The target was Ragulator complex protein LAMTOR5.

Target sequence: MEKELDKHLEETMSNHGVLGTLCADHHGMCLGAKGSVSTEAAGMVTRLSELAGQLDPSSEEDPIICVESDASTLMIKKHDDITMAIHKAKVPT

Starting nanobody, numbered sequentially: QLQLVESGGGLVQAGGSMRLSCAASRNDNIVYMGWHRQAPGKQRELVAKIFDESTYYADSVKGRFTISRDNTKNTVYLQMNSLKVEDTAVYYCAANLRGYDYDYWGQGTQVTVSS

In silico complex, binder last:
Amino acid sequence: MEKELDKHLEETMSNHGVLGTLCADHHGMCLGAKGSVSTEAAGMVTRLSELAGQLDPSSEEDPIICVESDASTLMIKKHDDITMAIHKAKVPT
Amino acid sequence: QLQLVESGGGLVQAGGSMRLSCAASRNDNIVYMGWHRQAPGKQRELVAKIFDESTYYADSVKGRFTISRDNTKNTVYLQMNSLKVEDTAVYYCAANLRGYDYDYWGQGTQVTVSS
């Protein structure tokens, strides 16, 4: 189980532009983290996802949270009680 | 346009060490740099990536390889220790320029580890 998740995160790190990744459960426990995203971020990422859902409770889909900086974006999405975070280099519009 | 030039490859005995360098032709707007490798008959794989102070290593090299960057130049290094025959490959430097949806690649440098 943990080996399969770790391989999926490793594959994600190989995708273009990916700087880091993290996966957390609904308790905010880190299931895995790689690169620029540390395991200590799991609780905060999970809490941000919960709060973002409260901002638009009428939406059928969980929102995508984007934290933008000069060179990168941290994208956070909850799906089926799992929260994924991907830190990715920015591409201009 | 960005050009990357690798250097430092060659022949080394198993258990030995080697340091690769990759120099970028420009130093503006580079977001991340990294090393990939391709062994004969295999797909190219990510070895290590560096973004600011954050680093990532493939499991196959973790604890043996160290990626680093020269703060005054856009040069990235790969220190390879405890080399194994399985590390034999062409090593490619890659870099991402801000605003581009693809990486720039070097020509590659051969690393051959003999037993």

All structures and binding outcomes described here were predicted by computation, and none was measured in an assay.

In round 1, p.Lys49Val + p.Asp101His was predicted to be very harmful, and the starting design remained the current lead. Lys49, in the binder's CDR2, had hydrogen-bonded to the backbone of target Met13 and Val18, while Asp101 in CDR3 had rested against target Val91. The variant could not be placed reliably on the target, and the effects of the two mutations could not be separated.

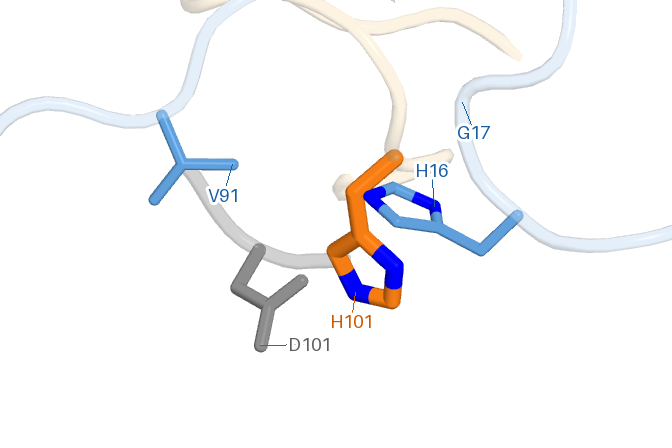
The p.Asp101His mutation, overlaid on the earlier pose near target His16, Gly17 and Val91, with the old side chain gray, the new one orange and target residues blue. Here and below, any dashes link polar atoms that lie close in one sampled model; the description keeps to bonds found in a majority of the models.

Round 2 introduced p.Gly99Leu + p.Tyr100Glu into CDR3, and the modelled interface improved. Gly99 had only grazed target Lys90 and Pro92, whereas leucine lay against Lys90, plausibly using the hydrocarbon part of that side chain. Position 100 stayed in marginal contact, and framework Leu46 gained contact with target Met13. Both mutations were carried forward.

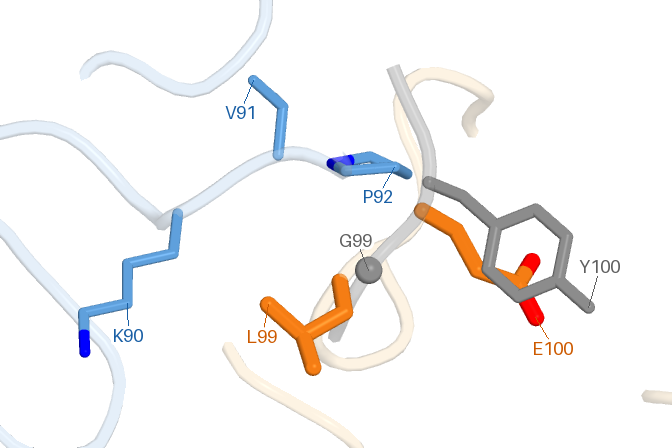
The p.Gly99Leu + p.Tyr100Glu pair beside target Lys90, Val91 and Pro92.

In round 3, p.Asn96Met in CDR3 was predicted to be beneficial and joined the current lead. Asparagine had scarcely reached target His16 and Ala89, but methionine settled against both and against Gly17, suggesting that a longer, nonpolar side chain filled this space better. Binder Glu100 gained a backbone hydrogen bond to target His16, although binder Phe51, Ser54 and Asp101 lost their packing with target His87, Ser36 and Val91, respectively.

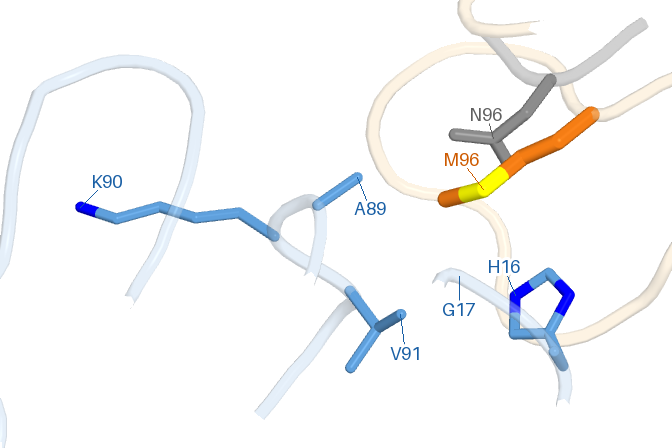
The p.Asn96Met mutation among target His16, Gly17 and Ala89.

Round 4 tested p.Met96Leu, which was predicted to destabilize the complex greatly and was dropped. Leucine kept contact with target His16 but not Gly17 or Ala89. Binder Tyr102 lost its backbone hydrogen bond to His16, while Ser54 regained target Ser36. Hydrophobicity alone seemed insufficient, perhaps because branched leucine lacked the reach of methionine.

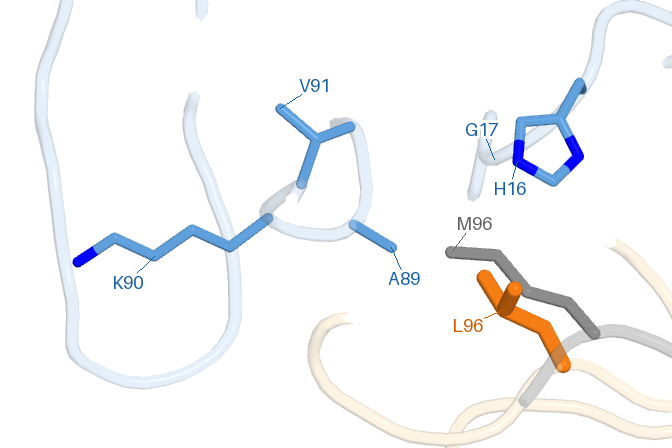
The p.Met96Leu mutation with target His16, Gly17 and Ala89.

With p.Met96Asn + p.Asp101Ser in round 5, the modelled interface deteriorated, and neither mutation was kept. Position 96 again only brushed target His16 and Ala89. Ser101 formed a backbone hydrogen bond to His16, but those from binder Glu100 and Tyr102 disappeared. Renewed contacts from binder Phe51, Ser54 and Arg98 apparently did not compensate.

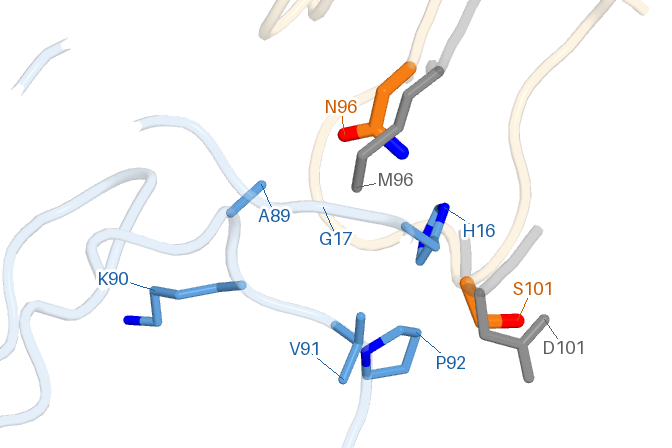
The p.Met96Asn + p.Asp101Ser pair near target His16, Ala89 and Pro92.

Round 6 made the reversion p.Leu99Gly, which left the nanobody less likely to bind, by the model. Without a side chain, position 99 lost its contact with target Lys90 and merely skimmed Pro92. This suggested that leucine had contributed to the gain in round 2, and it was retained.

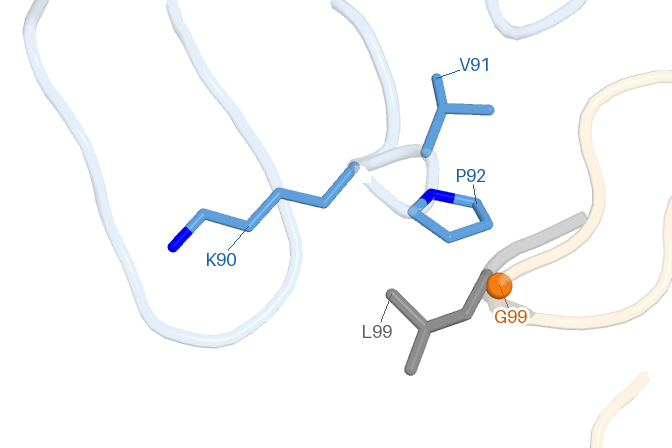
The p.Leu99Gly mutation beside target Lys90, Val91 and Pro92.

In round 7, p.Tyr32Gly + p.Tyr102Leu was predicted to be strongly deleterious and was discarded. Tyr32 in CDR1 had hydrogen-bonded to the backbone of target Gly17 and lain against Gly17 and Leu19. Tyr102 in CDR3 had made a backbone hydrogen bond to target His16. No dependable binding orientation emerged. Loss of the Tyr32 ring was a plausible cause, but the paired change did not isolate it.

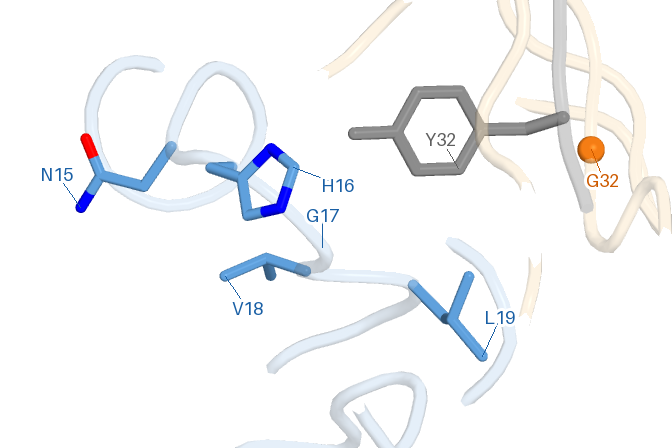
The p.Tyr32Gly mutation facing target His16, Gly17 and Leu19.

The charge reversal p.Lys49Glu, in round 8, was predicted to destabilize the complex severely, so lysine stayed. The model found no convincing placement for the variant. Lysine can donate hydrogen bonds to backbone carbonyls such as those of target Met13 and Val18, where a helix gives way to a loop. Negatively charged glutamate cannot, and would probably be repelled there.

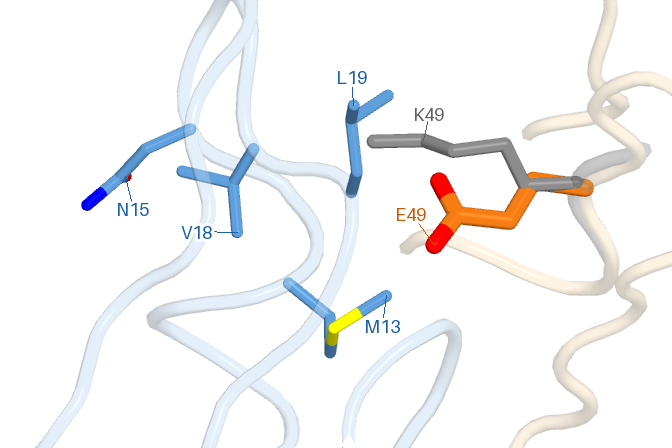
The p.Lys49Glu mutation, overlaid on the earlier pose near target Met13, Asn15 and Val18.

Round 9 brought p.Phe51Tyr in CDR2, which was predicted to be helpful and entered the current lead. Phenylalanine had contacted target Leu19, Gly35 and Ser36. Tyrosine kept Leu19 and Ser36, and nearby binder Ser54 regained its contact with Ser36. The aromatic surface was preserved, but no hydrogen bond appeared for the added hydroxyl, so the contacts did not fully explain the gain.

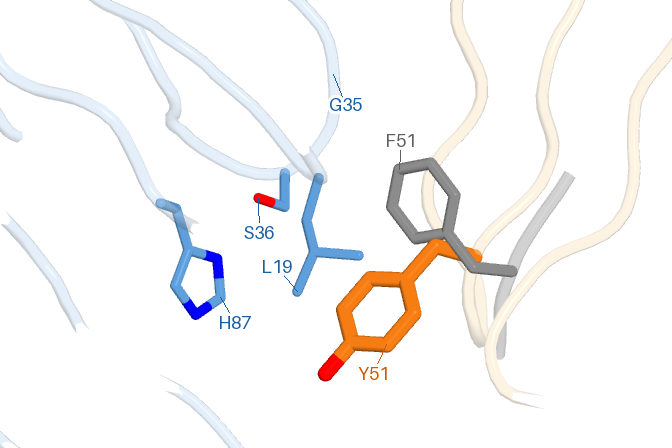
The p.Phe51Tyr mutation with target Leu19, Gly35, Ser36 and His87.

In round 10, p.Lys49Val alone made the nanobody far less likely to bind, by the model, and was rejected. Short, nonpolar valine could not replace the hydrogen bonds to target Met13 and Val18, and the binding orientation became uncertain. This mutation may therefore have been enough to account for round 1.

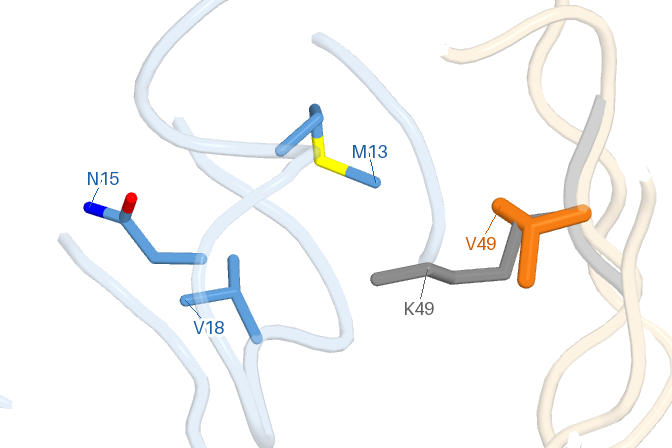
The p.Lys49Val mutation, overlaid on the earlier pose beside target Met13, Asn15 and Val18.

Round 11 examined p.Tyr32His, which was predicted to be harmful and was not kept. Histidine still met target Leu19 but lost both the packing and the backbone hydrogen bond at Gly17. Its smaller ring probably could not span the distance covered by tyrosine and its hydroxyl.

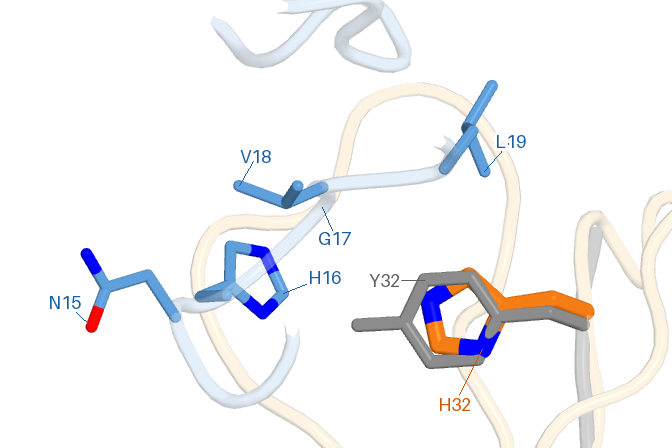
The p.Tyr32His mutation facing target Gly17, Val18 and Leu19.

In round 12, p.Arg98Pro in CDR3 was predicted to be neutral, and the current lead was unchanged. Arg98 had contacted target Asp70 in the starting design but had no persistent partner by this stage. Proline had none either, which probably explained the tolerance.

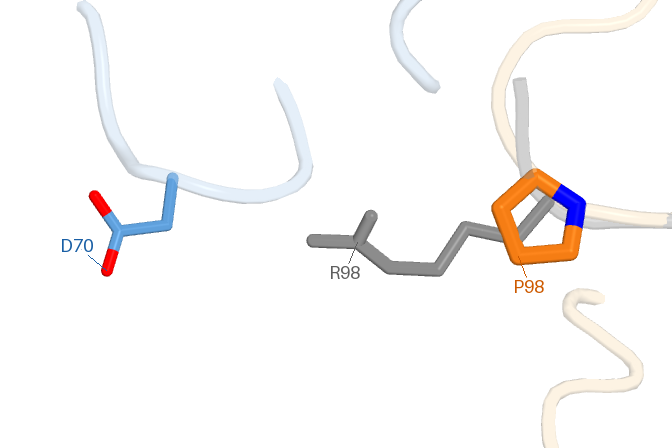
The p.Arg98Pro mutation shown with target Asp70.

Round 13 tried p.Met96Gln, and the modelled interface deteriorated sharply. Methionine's close fit against target His16 and Ala89 gave way to glancing contacts. Binder Glu100 lost its backbone hydrogen bond to His16, and framework Asp59 lost a salt bridge with target Lys34, although binder Tyr51, Arg98 and Asp101 gained contacts. Because glutamine is about as long as methionine, its polar amide was the likely liability. Met96 was retained.

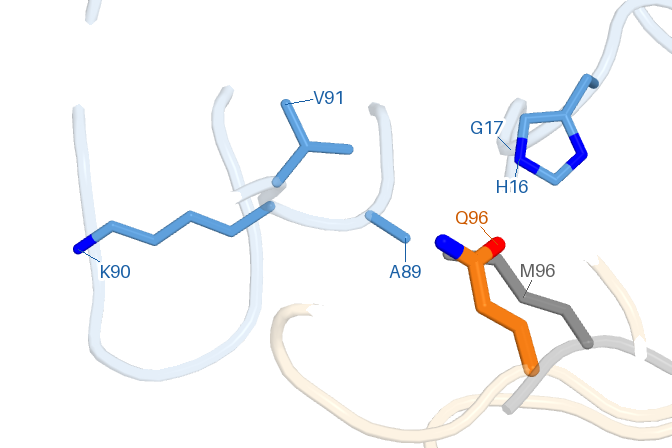
The p.Met96Gln mutation among target His16, Gly17, Ala89 and Val91.

The single reversion p.Met96Asn, in round 14, was predicted to be highly deleterious and was set aside. Asparagine hardly reached target His16 and Ala89, and binder Glu100 again lost its bond to His16. Binder Asp101 gained a backbone hydrogen bond to that histidine and contact with target Val91. Taken together, the variants at position 96 suggested a need for length, flexibility and nonpolar character at once.

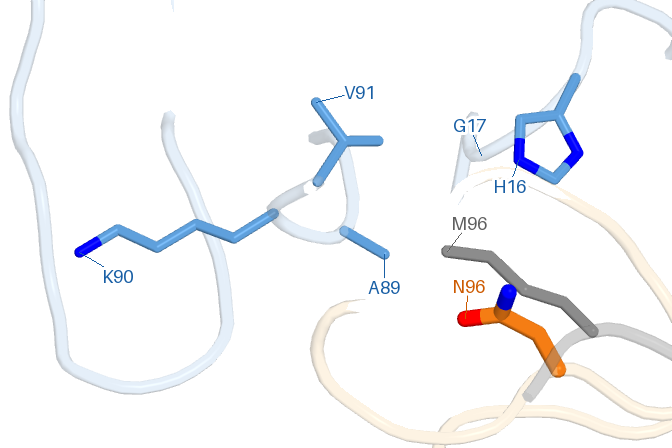
The p.Met96Asn mutation near target His16, Gly17 and Ala89.

In round 15, p.Lys49Thr was predicted to be very harmful and was not adopted. The complex could no longer be modelled with confidence. Threonine can donate a hydrogen bond, but it is uncharged and was presumably too short to reach the backbone of target Met13 and Val18.

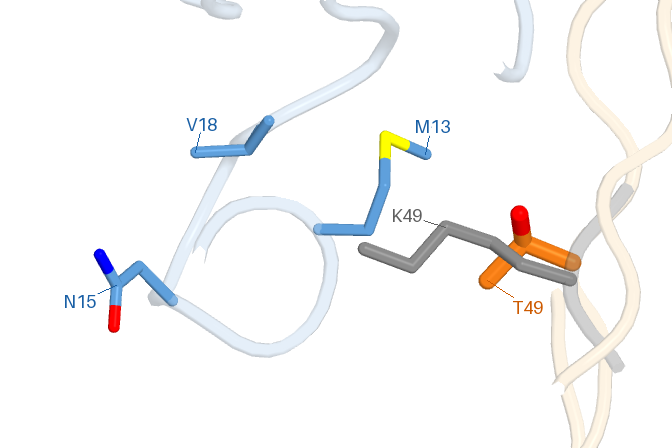
The p.Lys49Thr mutation beside target Met13, Asn15 and Val18.

Round 16 combined p.Lys49Gln + p.Tyr56Leu in CDR2, a pair that was predicted to destabilize the complex greatly and was discarded. It removed both the charged donor to the target backbone and the ring that had rested on target Met13 and Lys34, leaving no reliable placement. The result matched the other Lys49 replacements, so the cost of changing Tyr56 remained unknown.

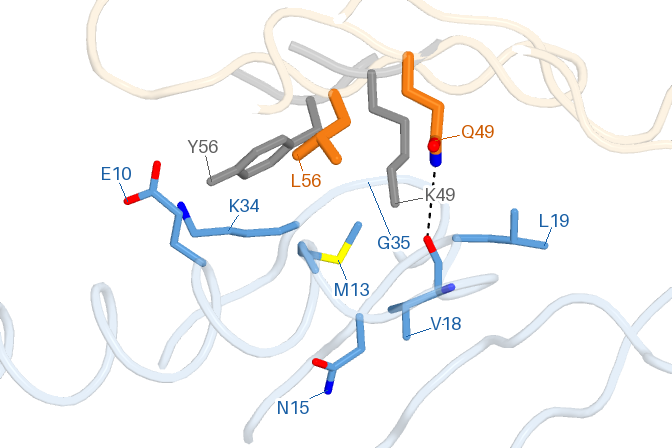
The p.Lys49Gln + p.Tyr56Leu pair with target Met13, Val18 and Lys34.

With p.Leu99Ile in round 17, the nanobody was much less likely to bind, by the model, and leucine stayed. Isoleucine lost the contact with target Lys90 and only brushed Val91 and Pro92. Branching next to the backbone may have redirected the side chain or strained the loop, but the contacts did not explain why the penalty was so large.

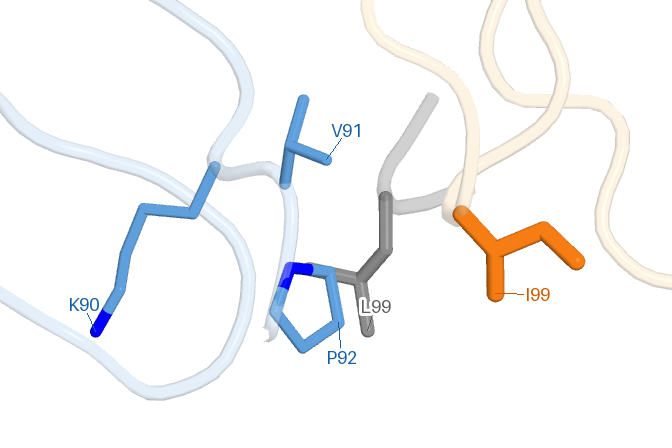
The p.Leu99Ile mutation near target Lys90, Val91 and Pro92.

In round 18, p.Arg98Glu was predicted to be harmless but offered no advantage, so arginine was kept. Neither residue held a lasting contact with the target. Tolerance of a reversed charge, as well as proline, suggested that this side chain contributed little to the interface.

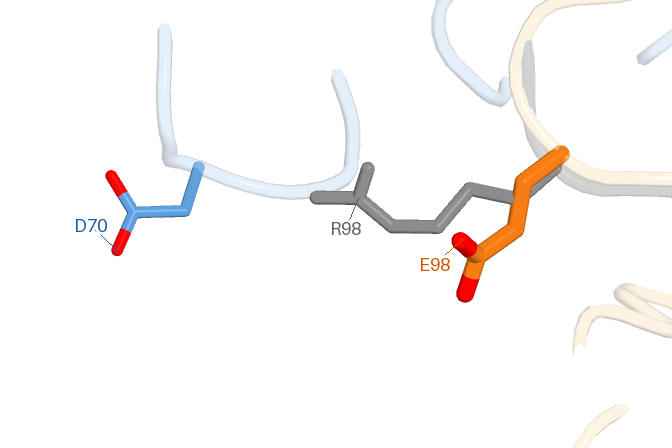
The p.Arg98Glu mutation shown with target Asp70.

The best design overall was the lead from round 9, carrying p.Phe51Tyr + p.Asn96Met + p.Gly99Leu + p.Tyr100Glu. Its interface was modelled with confidence, and it was predicted to be far more likely to bind than the starting nanobody.

Final sequence: QLQLVESGGGLVQAGGSMRLSCAASRNDNIVYMGWHRQAPGKQRELVAKIYDESTYYADSVKGRFTISRDNTKNTVYLQMNSLKVEDTAVYYCAAMLRLEDYDYWGQGTQVTVSS

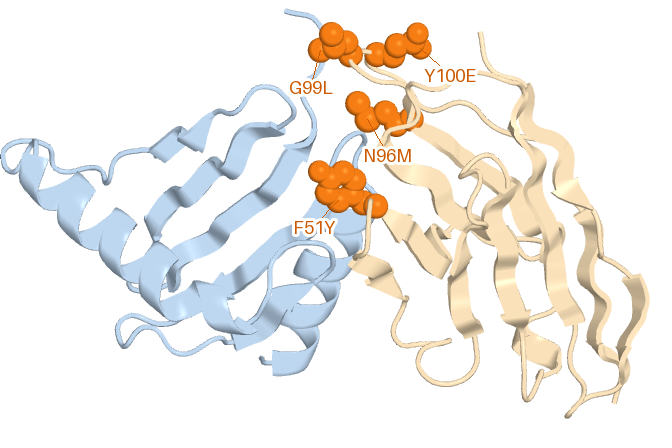
The whole final complex, with the target pale blue, the binder pale orange and side chains that differ from the start as orange spheres.

Overall, the predictions favored a binder that engaged the target from Met13 to Leu19 with hydrogen bonds and close packing, while also covering target Ala89 and Lys90. On the binder, this called for a long, positively charged donor at position 49 (lysine), a hydroxyl-bearing ring at 32 (tyrosine), a flexible, unbranched nonpolar chain at 96 (methionine) and leucine at 99. Tyrosine was preferred to phenylalanine at 51. Binder Leu46 and Tyr56 covered target Met13, and binder Glu100, Tyr102 and Asp103 hydrogen-bonded to target His16, although none of these was varied alone. Position 98 tolerated both replacements tried. The predictions argued against replacing Lys49, shrinking Tyr32, placing a polar or branched residue at 96, or using glycine or isoleucine at 99.